# A nanobody against a helix and loop of a TfoX/Sxy protein

A surface rich in glycine, alanine and proline gives a binder few large side chains to hold. The site on this bacterial TfoX/Sxy family protein posed that problem: a helix bearing an exposed aspartate ran into a loop that offered mostly backbone and small nonpolar groups. A nanobody had to satisfy the polar atoms while fitting closely over the rest.

Target sequence: MAWKKPPESLIKAFLAALPDDPQAQRRKMFGFPCCFVNGQMFTGVHQDSVVVRLPQEQRDELIASGGAPFVPMPGRTMKEYIVVPVALQSDPAGLALWISKAFDYARSLPPKAATNPGGPRAAPRRRPVLPS

Starting nanobody: QVQLQESGGGLVQPGGSLRLSCAASGFTSSILLMRWYRQAPGEEREFVAFILIYNDYTNYADSVKGRFTISRDNGKNTLYLQMNSLKPEDTAVYFCVAFLSSYKTSWGQGTQVTVSS

Modelled complex:
């Protein structure tokens, strides 16, 4: 697979659209900017596209408006992630809106399963963050 | 590249049925999802239905739910839209649209559906 660098204009638009919230943790994955909350990646740049993690109803809405399933490798569909419509990449308010929806979704998810307090092991040092 | 050709449009009375077909050719293994859109004269283009190729998950615009069914042929590269209980407001040009793994979109030329007494 050939590496494709994101356009600088896309990176600027993406970073400008991220939530201004201490819980939104900016990261890089394989050289691409992304953002995490509660240990969950909710948005990122993959090559020349922006992806967002959403619940089913919002995935349906975004696909209806021109989005698509995220398939970073052949045969590997990232089920909850949607590639945003290309038109959204030049729509700062729309991009920020959809990234905010992804942020809210990821914040509402249960803690990651690696150390579930109700599981076979007692509570380890790592603590999952429970949604309200 | 992927080429799309719609067929099956026509004139039908209210309450009638039509089945639209969209034949895909070329590098069809690159198709990730397919959509139907429609456009009535003087109106904006409107989403109708989509199907995800990898798992056949479908979804519909509220205006067509329960009346229209999107589907595809297992061994063929053909998308269908079964339209039942047709109403005059379903009158439009219907477009088949493919989204490709290259993140590019391919459009058909459209087929006219007219629902009139």
């Amino acid at each position: 697979m050939a590496w494709k660098k994101p356009p600088e204009s896309l990176i600027k638009a993406f970073l400008a659209a991220l939530p201004d919230d201490p819980q939104a943790q900016r990261r890089k994955m394989f050289g691409f900017p992304c953002c995490f909350v509660n240990g969950q990646m909710f948005t990122g740049v993959h090559q020349d596209s922006v992806v967002v993690r959403l619940p089913q109803e919002q995935r349906d809405e975004l696909i209806a408006s021109g989005g698509a399933p995220f398939v970073p490798m052949p045969g590997r569909t990232m089920k909850e992630y949607i590639v945003v419509p290309v038109a959204l990449q030049s729509d700062p308010a729309g991009l920020a809106l959809w990234i905010s929806k992804a942020f809210d979704y990821a914040r509402s998810l249960p803690p990651k399963a690696a150390t579930n307090p109700g599981g076979p092991r007692a509570a380890p040092r790592r603590r999952p963050v429970l949604p309200s | 590249q992927v080429q799309l050709q719609e067929s099956g449009g026509g004139l039908v009375q209210p309450g009638g049925s039509l089945r639209l077909s969209c034949a895909a050719s070329g590098f069809t293994s690159s198709i990730l999802l397919m959509r139907w859109y429609r456009q009535a004269p003087g109106e904006e283009r409107e989403f109708v239905a989509f199907i995800l190729i990898y798992n056949d998950y479908t979804n519909y615009a509220d205006s067509v739910k329960g009346r229209f069914t999107i589907s595809r042929d297992n061994g063929k590269n053909t998308l269908y839209l079964q339209m039942n209980s047709l109403k005059p407001e379903d009158t439009a040009v219907y477009f088949c649209v493919a989204f490709l793994s290259s993140y590019k979109t391919s459009w058909g030329q459209g087929t006219q559906v007219t629902v009139s007494s």

All structures and binding effects here were computed, and none was measured. Residues are numbered sequentially along each chain, without an antibody numbering scheme. Each design was made from, and compared with, the best one so far, called the template.

## CDR2 along the helix and beyond

When F50→L was put into the binder, predicted affinity fell sharply. In the template, this CDR2 phenylalanine lay against D60 and I63 of the target helix. With leucine the complex could not be placed reliably, suggesting that a smaller, branched side chain could not replace the broad face of the ring.

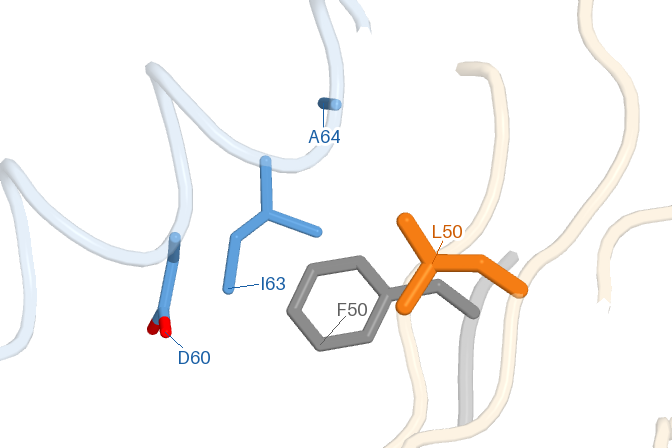
F50→L near target D60, I63 and A64, with the old side chain gray, the new one orange and target residues blue. Each close-up shows one of several predicted models, with close polar atoms joined by dashes; the text counts only contacts that most of the models share.

When Y57→T was introduced into the template, modelled binding declined steeply. The binder's Y57 had both packed against and hydrogen-bonded to target Q56 and D60. Threonine kept a hydroxyl but probably held it too close to the backbone to reach them, and no dependable pose emerged.

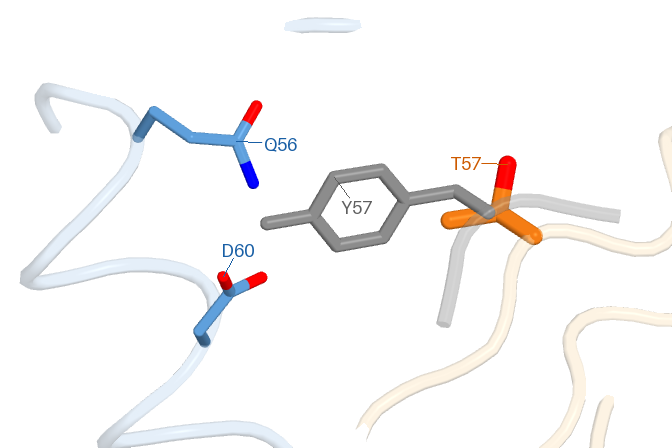
Y57→T beside target Q56 and D60.

F50→Y was roughly neutral for predicted binding. The ring still covered target D60 and I63, and the new hydroxyl allowed a hydrogen bond to D60. That bond may only have repaid the cost of taking polar groups out of water. The template kept its phenylalanine.

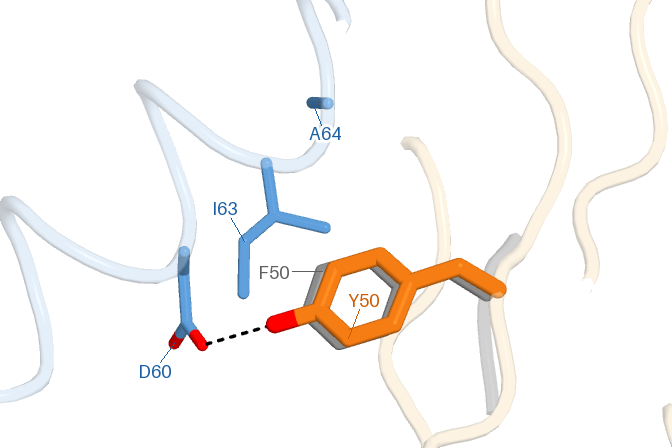
F50→Y against target D60, I63 and A64.

Y54→R with L100→I yielded a binder expected to grip much less firmly than the template. Y54, in CDR2, had rested on target T77, while L100, in CDR3, had no persistent contact. Arginine might have been unwelcome near target K79, or isoleucine might have disturbed CDR3, but the pose was too uncertain to say and the edits were not separated.

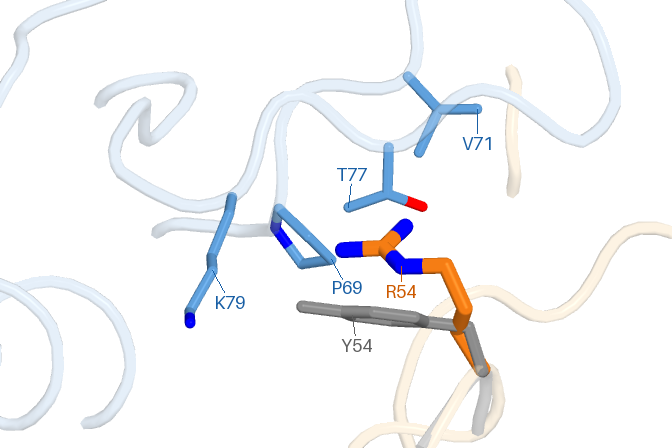
Y54→R, laid onto the earlier design's pose, with target P69, V71, T77 and K79.

With Y57→T and Y103→F together, the binder was predicted to grip far worse. Y103, in CDR3, had lain against the target's strand residues S49 and V83, and Y57 against Q56 and D60. The design had no trustworthy binding mode. Since Y57→T had done the same alone, this said little about position 103.

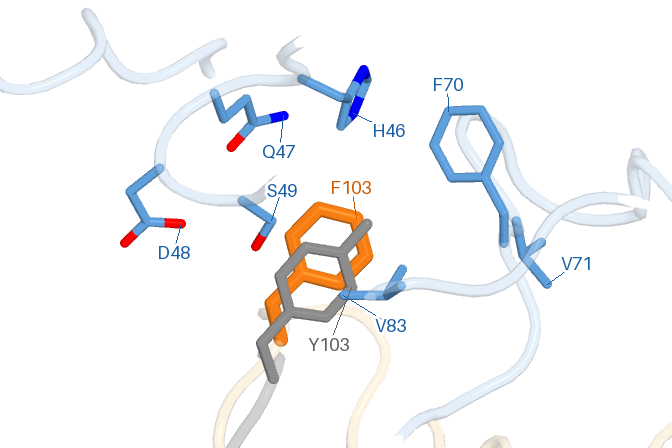
Y103→F among target residues including H46, S49, V71 and V83.

N59→L amounted to a large downgrade in computed binding. Leucine still touched target D60, as the CDR2 asparagine had, but the binder's Y57 lost its packing on Q56. A purely nonpolar group was probably a poor neighbor for the carboxylate, and it may also have nudged the tyrosine.

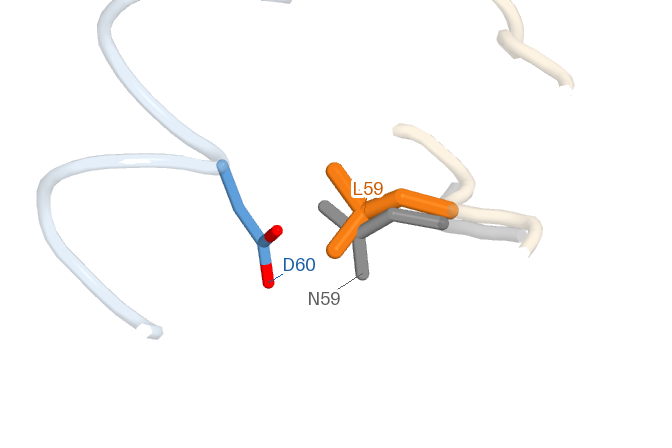
N59→L next to target D60.

## Around the helix-to-loop junction

Putting L33→W and F99→T into the binder lowered predicted affinity drastically. L33, in CDR1, had fitted against target I63, A68 and P69, and F99, in CDR3, against A68. No reliable complex formed in the model. Crowding by the bulky indole was a plausible cause, though neither edit was tested alone.

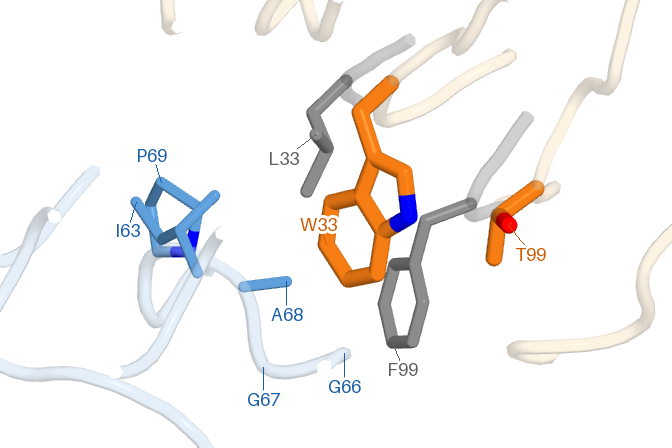
L33→W and F99→T around target I63, G66, G67, A68 and P69.

When F50→L and Y54→H were introduced together, modelled binding dropped far below the template's. The original rings had covered target D60 and I63, and T77, respectively, and their replacements left the pose unresolved. F50→L had been enough to do that by itself, so the histidine could not be judged.

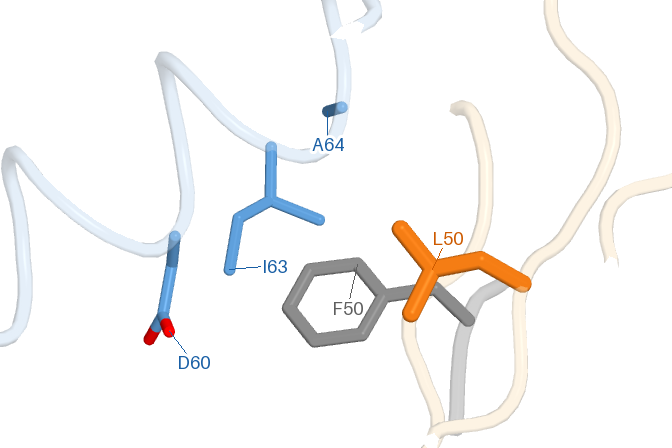
F50→L facing target D60, I63 and A64.

L52→I was favorable for predicted binding, and this design became the template. The CDR2 leucine had packed on target P69, whereas isoleucine only grazed P69 and I63. The contacts did not explain the gain. Branching nearer the backbone may have steadied this part of CDR2.

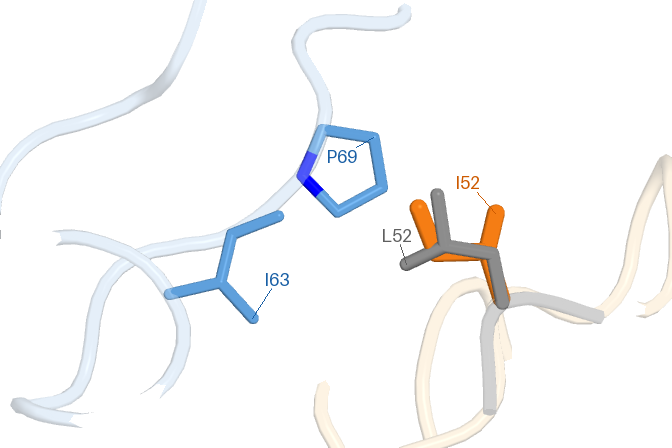
L52→I near target I63 and P69.

## CDR1 and CDR3 at the loop and strands

Y103→T yielded a binder expected to hold the target much less firmly. Tyrosine had stretched from CDR3 to target S49 and V83, and with threonine the binder found no convincing placement. As at position 57, a hydroxyl on a short side chain apparently could not stand in for the ring's reach and surface.

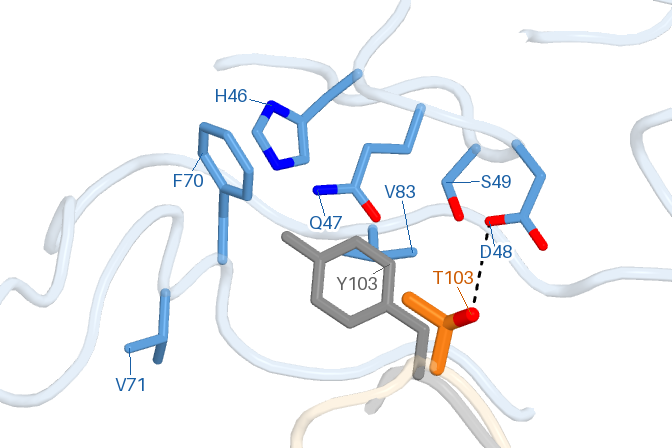
Y103→T with target residues including H46, S49, V71 and V83.

With L32→Y, the modelled grip was far worse. This CDR1 leucine had met target V71, a simple pairing of aliphatic side chains. Tyrosine left the docking uncertain, perhaps because its long, rigid ring could not be accommodated against the loop.

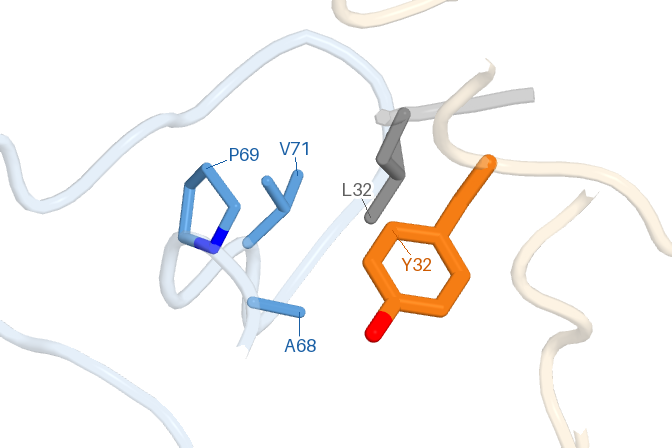
L32→Y beside target A68, P69 and V71.

L33→V came out as an upgrade in predicted binding and was carried into the template. Valine kept the leucine's contacts with target I63, A68 and P69, and the binder's F50 now reached A64 as well. The shorter side chain seemed to let the helix settle closer, which would also fit the poor showing of the design containing W33.

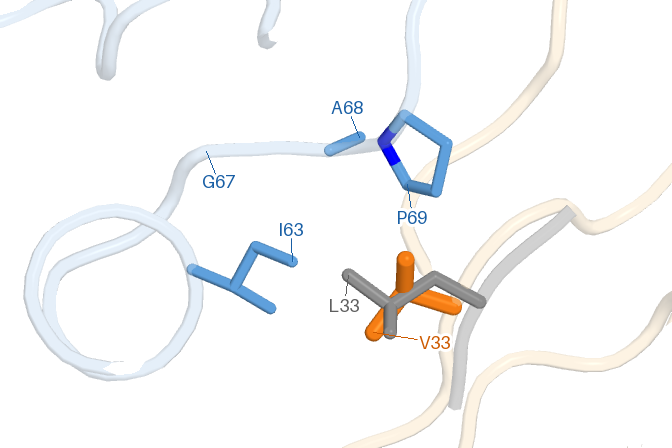
L33→V against target I63, G67, A68 and P69.

When R35→V went into the binder, computed affinity fell heavily. The CDR1 arginine had hydrogen-bonded to the backbone of target I63 and G67 and lain against G66, while valine made no lasting contact. The end of a helix exposes carbonyls, which suit a long donor like arginine and get nothing from valine.

The neighbors rearranged too. The binder's F50 left A64, F99 picked up G66, and Y103 traded its current hydrogen bond and packing with target H46 for a bond to the V71 backbone. The new contacts evidently did not compensate.

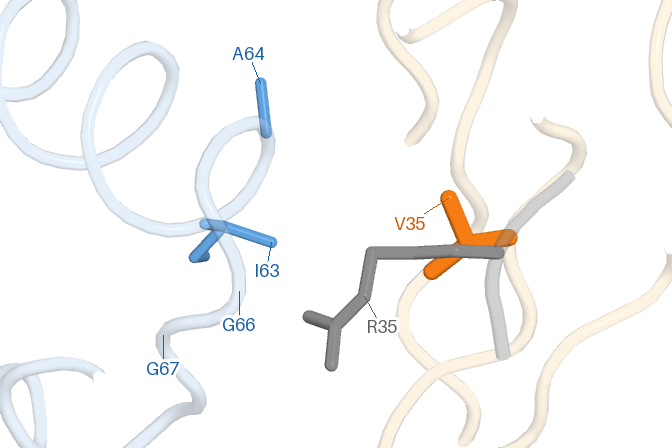
R35→V at target I63, A64, G66 and G67.

When Y103→F was introduced on its own, predicted binding declined, though less severely than with threonine. In this template the tyrosine hydrogen-bonded to target H46 and packed on H46, Q47, S49 and V83. Phenylalanine retained only the packing on H46, suggesting that the hydroxyl helped hold the ring in place.

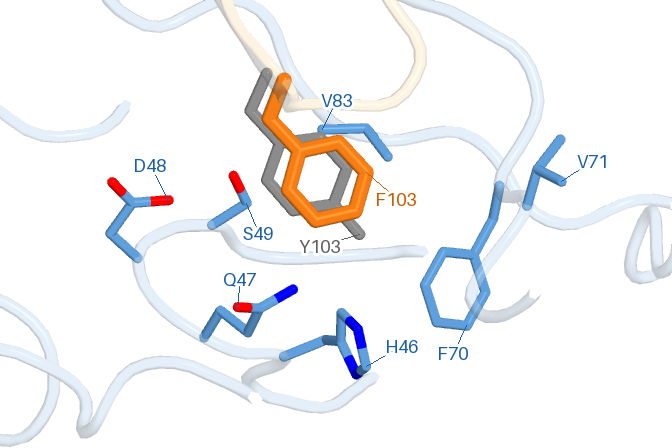
Y103→F with target residues including H46, Q47, S49 and V83.

## CDR2 and CDR3 across the helix and loop

F50→N was strongly unfavorable for modelled binding. The ring by now spanned target D60, I63 and A64, and asparagine gave no credible pose. An amide could in principle bond to D60, but it offered little to the nonpolar residues. Taken with leucine and tyrosine, this pointed to a need for an aromatic ring.

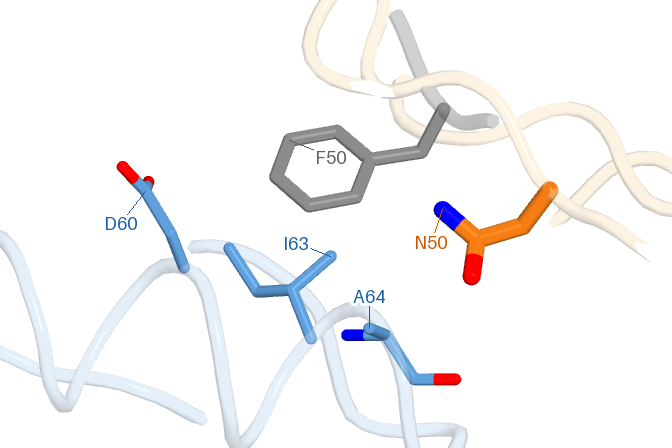
F50→N opposite target D60, I63 and A64.

Y54→E with F99→T yielded a binder predicted to grip more firmly than the template, and both edits were kept. Glutamate hydrogen-bonded to target T77, where tyrosine had only packed, and threonine just brushed A68, which F99 had covered. The binder's Y103 moved onto A68 and bonded to the V71 backbone, giving up H46 and S49.

The acid may have suited the T77 hydroxyl and nearby K79, and the smaller residue at 99 may have made room for Y103. Neither edit could be credited alone. F99→T was at least tolerable here, which cast further suspicion on tryptophan in the earlier pair.

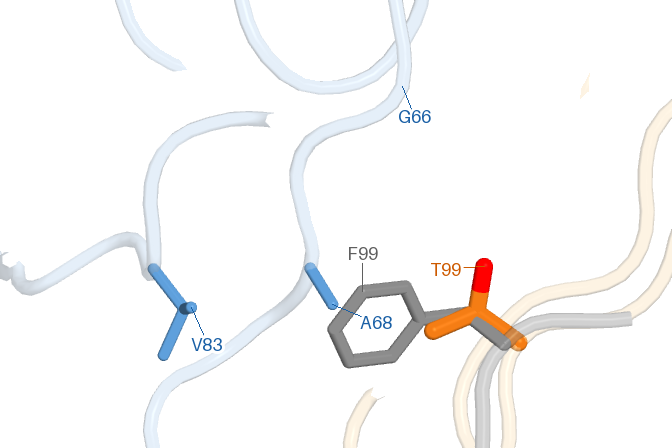
F99→T near target G66, A68 and V83.

## The assembled interface

That design was the best overall, carrying L33→V, L52→I, Y54→E and F99→T. Its predicted binding was far better than the starting nanobody's, and its interface was modelled with confidence.

Final nanobody: QVQLQESGGGLVQPGGSLRLSCAASGFTSSILVMRWYRQAPGEEREFVAFIIIENDYTNYADSVKGRFTISRDNGKNTLYLQMNSLKPEDTAVYFCVATLSSYKTSWGQGTQVTVSS

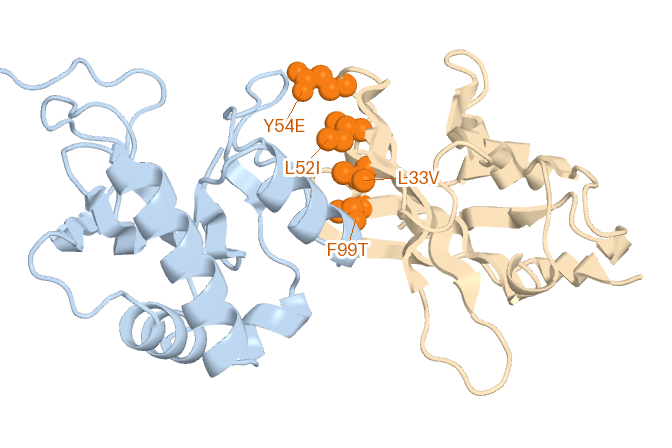
The whole final complex, with the target pale blue, the binder pale orange and side chains that differ from the start as orange spheres.

## What this target wants

Along the helix, the predictions favor an aromatic ring at binder position 50, either phenylalanine or tyrosine, over target D60, I63 and A64. They favor long or polar partners for the exposed polar groups: Y57 for Q56 and D60, N59 for D60, and R35 for the backbone of I63, G66 and G67. Framework Y37 and F47 also met target A64, but were never varied.

Over the target loop, they favor modest aliphatic side chains, with L32 on V71, V33 on I63, A68 and P69, and I52 on P69. Position 103 prefers tyrosine, apparently for both ring and hydroxyl, although its partners shifted between designs. E54, bonded to target T77, and the small T99 are supported only as a pair.

The predictions argue against removing the rings at 50, 57 and 103, placing nonpolar side chains at 35 or 59, and adding bulk at 32 or, less certainly, at 33.